Editing an antibody Fv against a SinR family protein

The surface we are looking at is a mostly helical patch, edged by loops, on a SinR family protein from Jiangella. It mixes hydrophobic side chains with charged and polar ones, and our binder, an antibody Fv, covers it with loops from both VH and VL. Every structure and outcome here is computed, and nothing is measured.

The target, possibly one domain of the protein, is: MAMMLVSYDAHTPGHSYDHLLDALEGFGAYWHCLDSTWLVETRMSITQVRDSLWLHMHPDDELLVVDVTGAPASWVGFTRECGDWLRDNLDRPGQT

The starting design is: VH: QVQLQESGPGLVKPSQTLSLTCSFSGFSDPFALMIPGWIRQPSGKGLEWLAYILHDNSAAYNPSLKSRLTISKDTSKNQVSLKITSVTAADTAVYFCARIEDLTFKYWGQGTLVTVSS VL: DIQMTQSTSSLSASVGDRVTITCRASQRLKRFLAWYQQKPGKAVKLLIYYADKLQSGVPSRFSGSGSGTDYTLTISSLQQEDFATYFCQQYFTPRYTFGQGTKLEIK

Backbone model:
């Protein structure tokens, strides 16, 4: 399992992003406590994640996917629920 | 050795449903996570994209044929299938299966000819 | 839909020649353009993606160039195995479209 940080600029006028949001929510474990940034846990490769999300987007959009598995993380200002998810899923040395 | 292998009926009568299957083998990643698709080529003509299907089973179709097309995956058999309803002579073509990777058709089968004739 | 035009349907050349095949799109592609090689009875082969990136396993005599609406595939020194039909394809939109193809024939 890998942890992917997904960030996008997806505000092309006239394009519907419902399928993009559905695809992001379709990951088993996901975090969406920022407007356009998600964390998703997946067995997909980074290029598979990128391709599957991009196919729901407009060619004038932007998409970034970063494999952050086991990376140090720090956060502030989230609700208890959002912060607890980060603690439980990012602070875990079980990436070992 | 990666391989995509199309299988089809060869000959189909007008108004019937054309069914195609493609088997994937030799890849190291799970078929369930792949984006397989279909392209066709009428004799002496260009290539026409038909459909692809994502890991979550959402599908995209060429709008000019959308009401007639159905793509599906069988992950237990490593197979992708295409159905085209109400076929006419205009559907006579070589049909290719392919795999999308890096947003392009990175792997293709050898194609299978389907002729629609009375 | 984005229309892809390969103005030359057939091109004759000799082994060793430098060959250039052109492709024009009906709108700008931001370099989301691929080139494919097709030989009878064989799987189609991806040669070039993102306009100028060589696919793994493709000989370095193949190169791509272009931006906006105008793109080219170049074979720097034609080999016997390069006689085939070549297609461009846009993947700027998920509604993929292809050029009509350019058949490269032995002179």
């Amino acid at each position: 399992m890998a942890m992917m940080l997904v960030s996008y600029d997806a505000h092309t006028p006239g394009h519907s992003y419902d399928h993009l949001l559905d695809a992001l929510e379709g990951f088993g474990a996901y975090w969406h406590c920022l407007d356009s940034t998600w964390l998703v846990e997946t067995r997909m490769s980074i290029t598979q994640v990128r391709d599957s999300l991009w196919l729901h987007m407009h060619p004038d959009d932007e998409l970034l996917v970063v494999d952050v598995t086991g990376a140090p993380a720090s956060w502030v200002g989230f609700t208890r629920e959002c912060g607890d998810w980060l603690r439980d899923n990012l602070d875990r040395p079980g990436q070992t | 050795q990666v391989q995509l292998q199309e299988s089809g009926p060869g000959l189909v009568k007008p108004s019937q449903t054309l069914s195609l299957t493609c088997s994937f083998s030799g890849f190291s990643d799970p078929f369930a996570l792949m984006i397989p698709g279909w392209i066709r080529q009428p004799s002496g003509k260009g290539l026409e994209w038909l459909a692809y299907i994502l890991h979550d089973n959402s599908a995209a179709y060429n709008p000019s044929l959308k009401s007639r097309l159905t793509i599906s995956k069988d992950t237990s058999k490593n197979q992708v299938s295409l159905k085209i309803t109400s076929v006419t002579a205009a559907d006579t073509a070589v049909y290719f299966c392919a795999r999308i990777e890096d947003l392009t058709f990175k792997y293709w089968g050898q194609g299978t000819l389907v002729t629609v004739s009375s | 839909d984005i229309q892809m035009t390969q103005s030359t349907s057939s091109l004759s050349a000799s082994v060793g020649d430098r060959v250039t095949i052109t492709c024009r799109a009906s709108q700008r592609l931001k370099r989301f353009l691929a080139w494919y090689q097709q030989k009878p009875g064989k799987a189609v082969k991806l040669l070039i993606y993102y306009a100028d990136k060589l696919q793994s396993g493709v000989p370095s005599r193949f190169s791509g160039s272009g931006s906006g609406t105008d793109y080219t595939l170049t074979i720097s020194s034609l080999q016997q195995e390069d006689f085939a039909t070549y297609f461009c394809q846009q993947y700027f939109t998920p509604r993929y479209t292809f050029g009509q193809g350019t058949k490269l024939e032995i002179k």

Numbering runs sequentially along each chain, and binder residues carry a VH or VL label. Each round edits the reference, meaning the best design so far.

We begin with VH I35L/L103R. One would expect this variant, compared with the starting design, to bind the target far more weakly. In the reference, VH I35 in CDR-H1 and VH L103 in CDR-H3 both lie against target D51 and L55, and the leucine also reaches W54. The variant cannot be placed reliably. A charged arginine may suit this largely hydrophobic spot poorly, but the two edits are not separated.

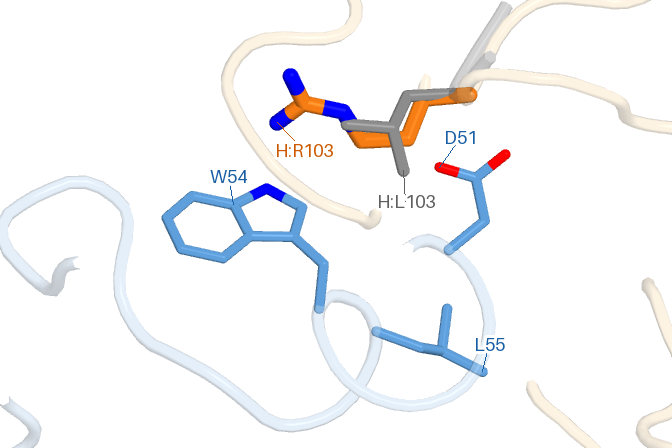
VH L103R is shown with the old side chain in gray, the new one in orange, and target D51, W54 and L55 in blue. These views use one predicted model apiece and draw its polar contacts as dashes; some don't hold up in repeat predictions, and the text doesn't count them.

Round two is VH L54F/D56L, in CDR-H2. After these edits, the predicted affinity is higher. VH F54 meets the same target residues as the leucine, S52, L55 and H56, with a broader side chain. VH D56 only grazes target A23 and H56, whereas its replacement rests against A23 and G26. Target L55 also trades its contact with VH I35 for one with VH I100. Fuller hydrophobic packing plausibly helps, and both edits enter the reference.

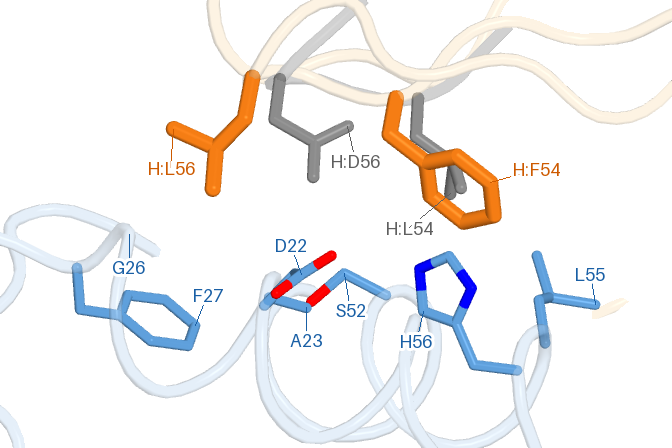
VH L54F/D56L is shown with target A23, G26, S52, L55 and H56.

Next is VH P30S, in CDR-H1. For this variant, modelled binding probably stays about the same. The proline merely brushes target R43, and the serine makes no lasting contact, so there seems little to gain or lose. We keep the proline.

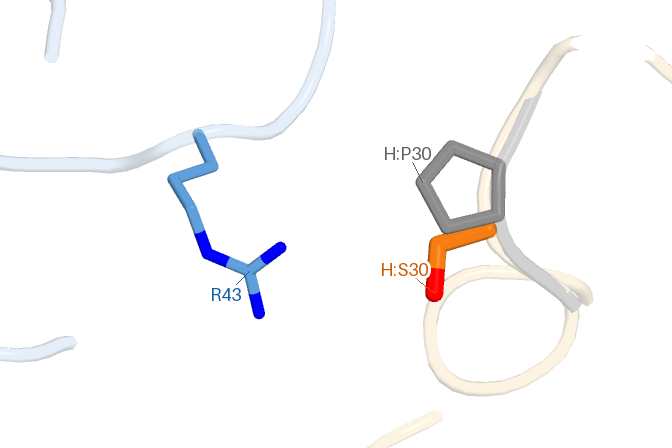
VH P30S is shown beside target R43.

Round four combines VH H55Y/L103Y with VL Y96I. One would expect much weaker binding than the reference gives. Beforehand, VH H55 touches target F27 and M44, and VL Y96 skims target L55. VH L103 now adds a backbone hydrogen bond with target D51 to its packing. The new tyrosines may be too bulky, but without a dependable model of the complex we cannot assign blame. The reference stands.

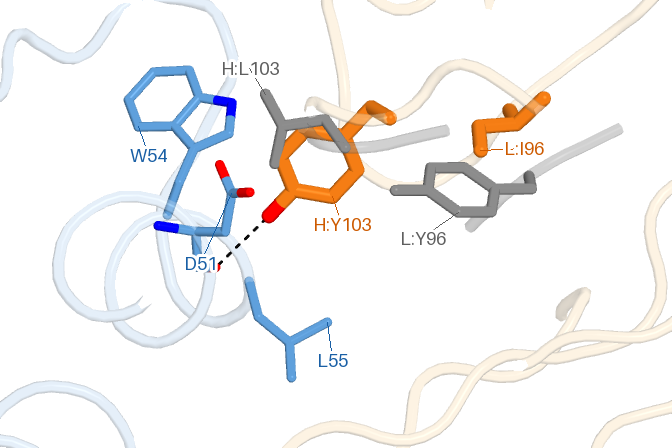
VH L103Y and VL Y96I appear with target D51, W54 and L55.

After VH D29T/F54H, in round five, the predicted affinity is far lower. These edits replace the aspartate that hydrogen-bonds to target Q48 and put a smaller, more polar ring where phenylalanine covers target S52, L55 and H56. Either could be costly, but the variant's placement is too uncertain to tell. Neither is kept.

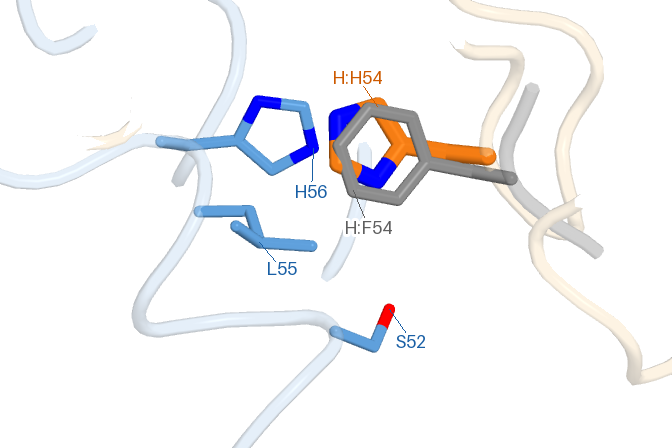
VH F54H appears with target S52, L55 and H56.

Round six introduces tyrosines through VH A32Y/D102Y and VL K30Y. Here modelled binding probably deteriorates sharply, and we keep the reference. VH A32 has no stable contact, and VL K30 only just reaches target P59 and D60. VH D102, however, forms a salt bridge with target R50, which neutral tyrosine cannot reproduce. That loss is a natural suspect, although no trustworthy bound structure emerges to check it.

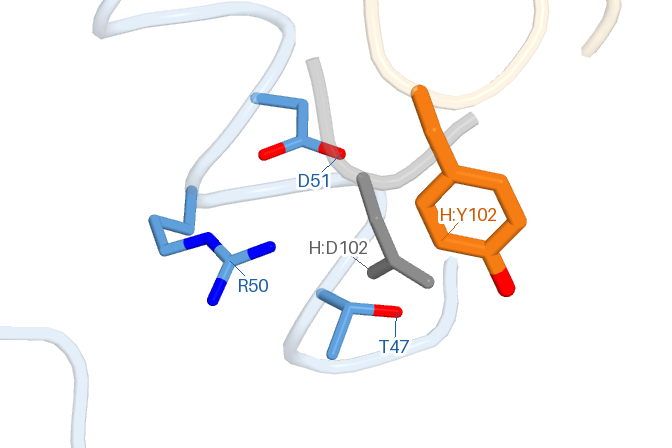
VH D102Y is drawn with target T47, R50 and D51.

Round seven pairs VH L103Y with VL T93D. One would expect this variant to bind far more weakly. A large polar ring again replaces the leucine against target D51, W54 and L55. Meanwhile, the CDR-L3 threonine on target P59 becomes an acid, which neighboring target D60 might repel. The new contacts remain unresolved, and both edits are dropped.

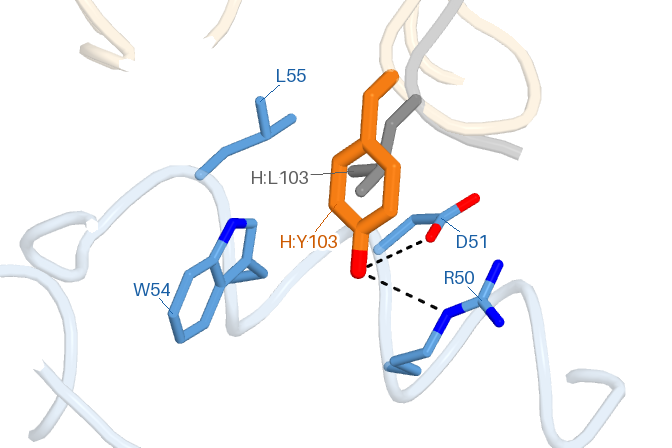
VH L103Y is drawn with target R50, D51, W54 and L55.

Now take VH D102E alone. After this edit, the predicted affinity is lower. Glutamate keeps the charge and the backbone hydrogen bond to target D51, but it settles against target T47 and loses the salt bridge with R50. It also avoids the aspartate's close approach to the like charge of target D51, evidently without enough benefit. The position of the charge seems to matter, so aspartate stays.

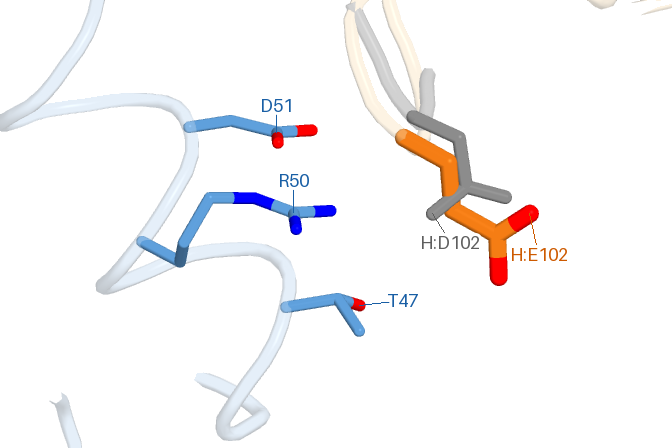
VH D102E is shown among target T47, R50 and D51.

Round nine is VH D29N, for which computed binding probably weakens. The aspartate hydrogen-bonds to target Q48, while asparagine hardly reaches it. The two are nearly the same size, which suggests that the carboxylate is the better acceptor for the glutamine's amide. We retain VH D29.

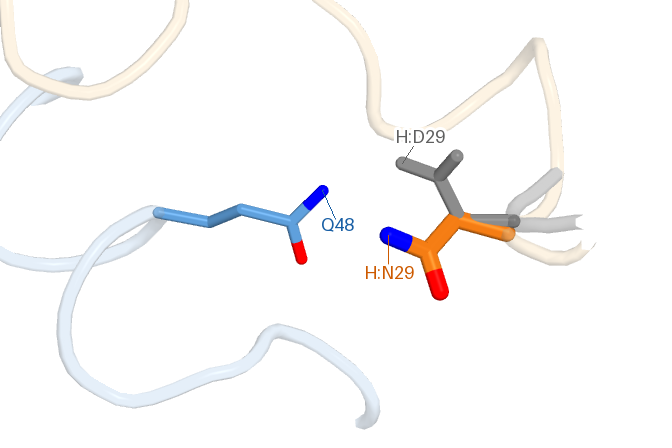
VH D29N is shown beside target Q48.

Round ten makes VH Y52I/L103V. Compared with the reference, one would expect a much weaker hold on the target. Both original side chains press on target L55, and both replacements are smaller and branch close to the backbone. They may fall short of that leucine, though the variant has no reliable placement to show it. The reference is unchanged.

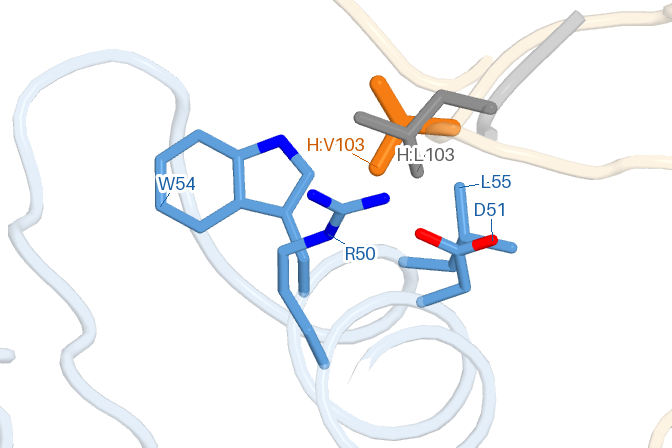
VH L103V appears with target R50, D51, W54 and L55.

After VH F54L/S58M/L103F, in round eleven, the predicted affinity is far lower. The edits take the ring away from target S52, L55 and H56, lengthen a serine that grazes H56, and put a ring in place of the CDR-H3 leucine. No convincing complex results, and we keep none of them. Hydrophobicity alone may not suffice at VH 103, but every edit there has come with others.

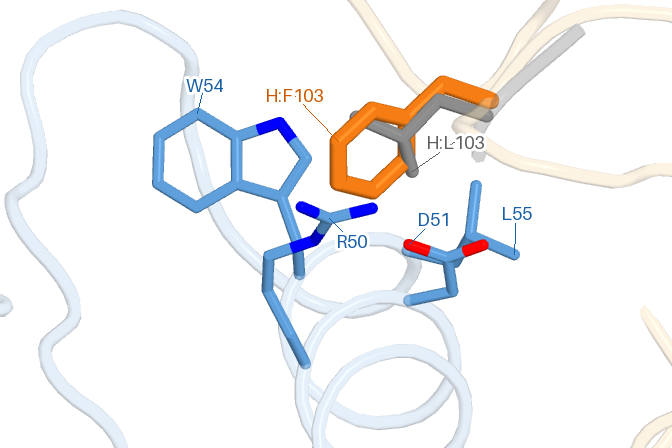
VH L103F appears with target R50, D51, W54 and L55.

Round twelve restores two starting residues, VH F54L/L56D, and adds VL P94S. For this variant, modelled binding probably deteriorates. VH L54 misses target S52, VH D56 gives up the packing on target A23 and G26, and VL S94 only brushes target L55, where proline sits snugly. VH I35 shifts from target S52 to L55, which loses VH I100. This fits round two in reverse, leaving the serine's own effect unknown. The reference holds.

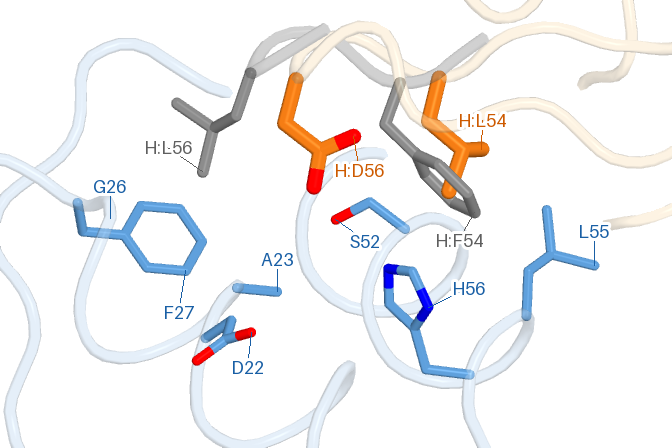
VH F54L/L56D is drawn with target A23, G26, S52, L55 and H56.

Round thirteen is VH L33F, in CDR-H1. One would expect this variant to bind more tightly than the reference. Both side chains lie against target R43 and M44, so the partners do not change. A flat aromatic ring often packs well with arginine and methionine, and a closer fit is a reasonable inference. This edit earns the credit alone, and we carry it forward.

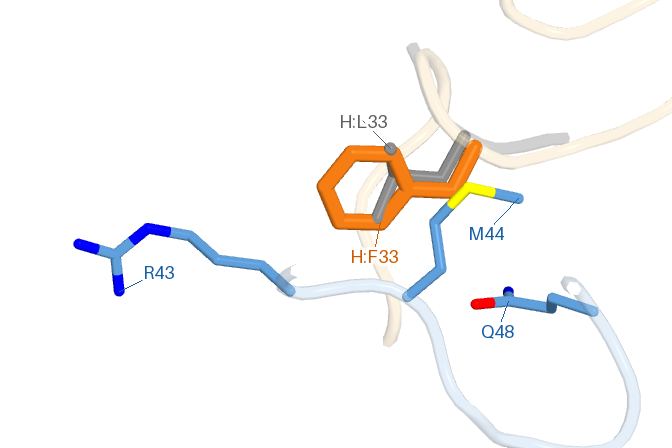
VH L33F is drawn with target R43, M44 and Q48.

Next come VH A60H/K106R and VL F92Y. After these edits, the predicted affinity is about the same. VH H60 touches and hydrogen-bonds to target H56, where alanine makes no lasting contact. VL Y92 keeps the ring on target P59 and adds a hydrogen bond to D60, while VH 106 has no steady partner either way. The contacts don't explain the tie, though new hydrogen bonds may merely replace bonds to water. The edits are set aside.

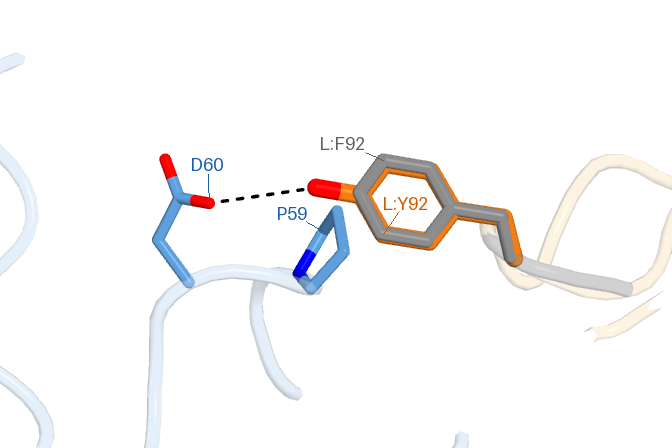
VL F92Y is shown with target P59 and D60.

Round fifteen joins VH L56N with VL F92Y/P94S. For this variant, computed binding probably improves. VH N56 exchanges the leucine's packing on target A23 and G26 for a hydrogen bond to the backbone of target D22. Its neighbor VH H55 now lies against target A23 and bonds to that backbone too. VL 92 and 94 keep their respective contacts with target P59 and L55. The backbone bonds may explain the gain, but no edit is isolated, and all three enter the reference.

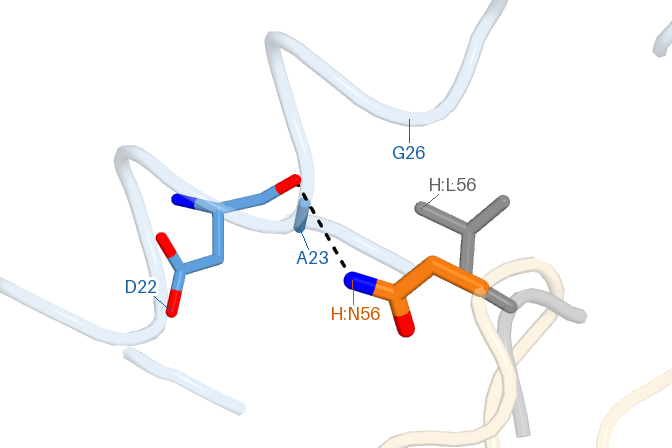
VH L56N is shown with target D22, A23 and G26.

Round sixteen is VH I35N with VL Y92W. One would expect far weaker binding than with the new reference. VH I35 fits against target D51, S52 and L55, whereas asparagine offers only a hydrogen bond to S52. VL Y96 also loses its packing on target L55, while the tryptophan stays on target P59. Lost hydrophobic cover is a plausible cause, and neither edit is kept.

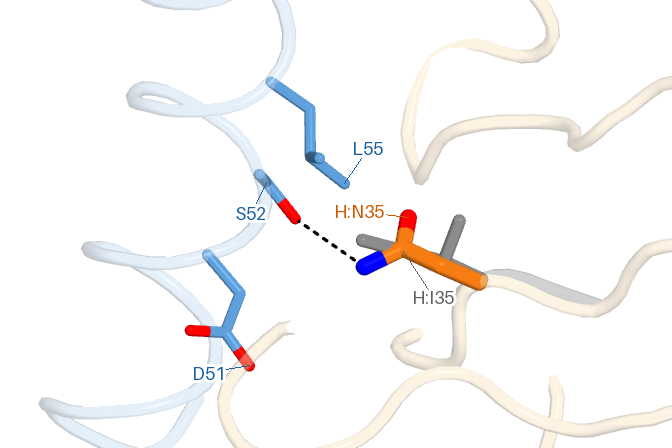
VH I35N appears with target D51, S52 and L55.

After VH I100Y with VL Y92W, in round seventeen, the predicted affinity is far lower. VH Y100 keeps the isoleucine's contact with target L55 and adds D51, but VH L103 loses its packing on both, along with its backbone hydrogen bond. A salt bridge gained between VL K30 and target D60 does not compensate. The tyrosine may crowd out the leucine, although VL W92, still on target P59, features in this loss and the previous one and cannot be cleared. We drop both.

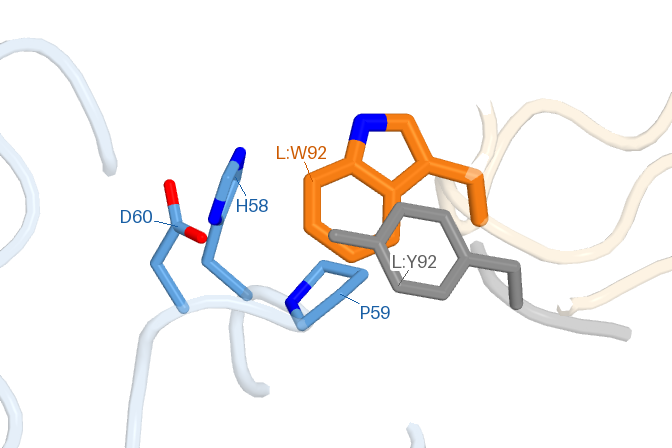
VL Y92W appears with target H58, P59 and D60.

The best design overall is therefore that of round fifteen, carrying VH L33F/L54F/D56N and VL F92Y/P94S. It is predicted to bind far better than the start, with a confidently modelled interface.

Its sequence is: VH: QVQLQESGPGLVKPSQTLSLTCSFSGFSDPFAFMIPGWIRQPSGKGLEWLAYIFHNNSAAYNPSLKSRLTISKDTSKNQVSLKITSVTAADTAVYFCARIEDLTFKYWGQGTLVTVSS VL: DIQMTQSTSSLSASVGDRVTITCRASQRLKRFLAWYQQKPGKAVKLLIYYADKLQSGVPSRFSGSGSGTDYTLTISSLQQEDFATYFCQQYYTSRYTFGQGTKLEIK

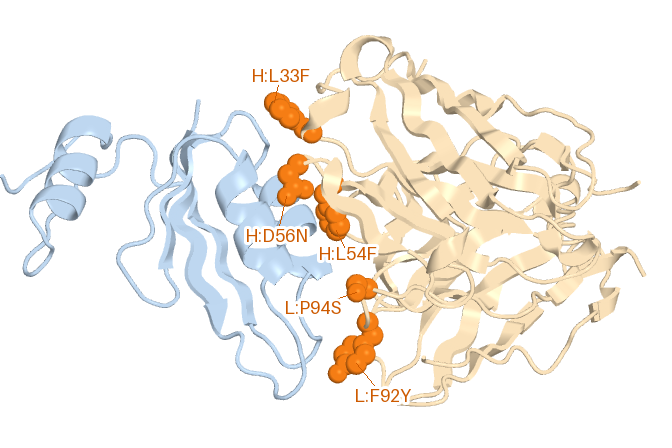
The whole final complex has the target in pale blue, the binder in pale orange, and side chains that differ from the start as orange spheres.

So what does this target want? The predictions favor a hydrophobic collar around target L55, with isoleucines at VH 35 and 100, aromatic rings at VH 52 and 54 and VL 96, and leucine at VH 103. Around that core, they favor aspartate at VH 102 for target R50, aspartate at VH 29 for target Q48, and phenylalanine at VH 33 for target R43 and M44. The best design also has VH H55 and N56 bonding to the target backbone at A23 and D22, and VL Y92 resting on target P59.

The predictions argue against replacing either aspartate, even with a close relative. They also disfavor making the collar more polar or reshaping it at VH 100 and 103, and they counsel caution with tryptophan at VL 92, though this evidence comes from combined edits. An added hydrogen bond or salt bridge is no guarantee of better predicted binding, especially when the packing around target L55 gives way.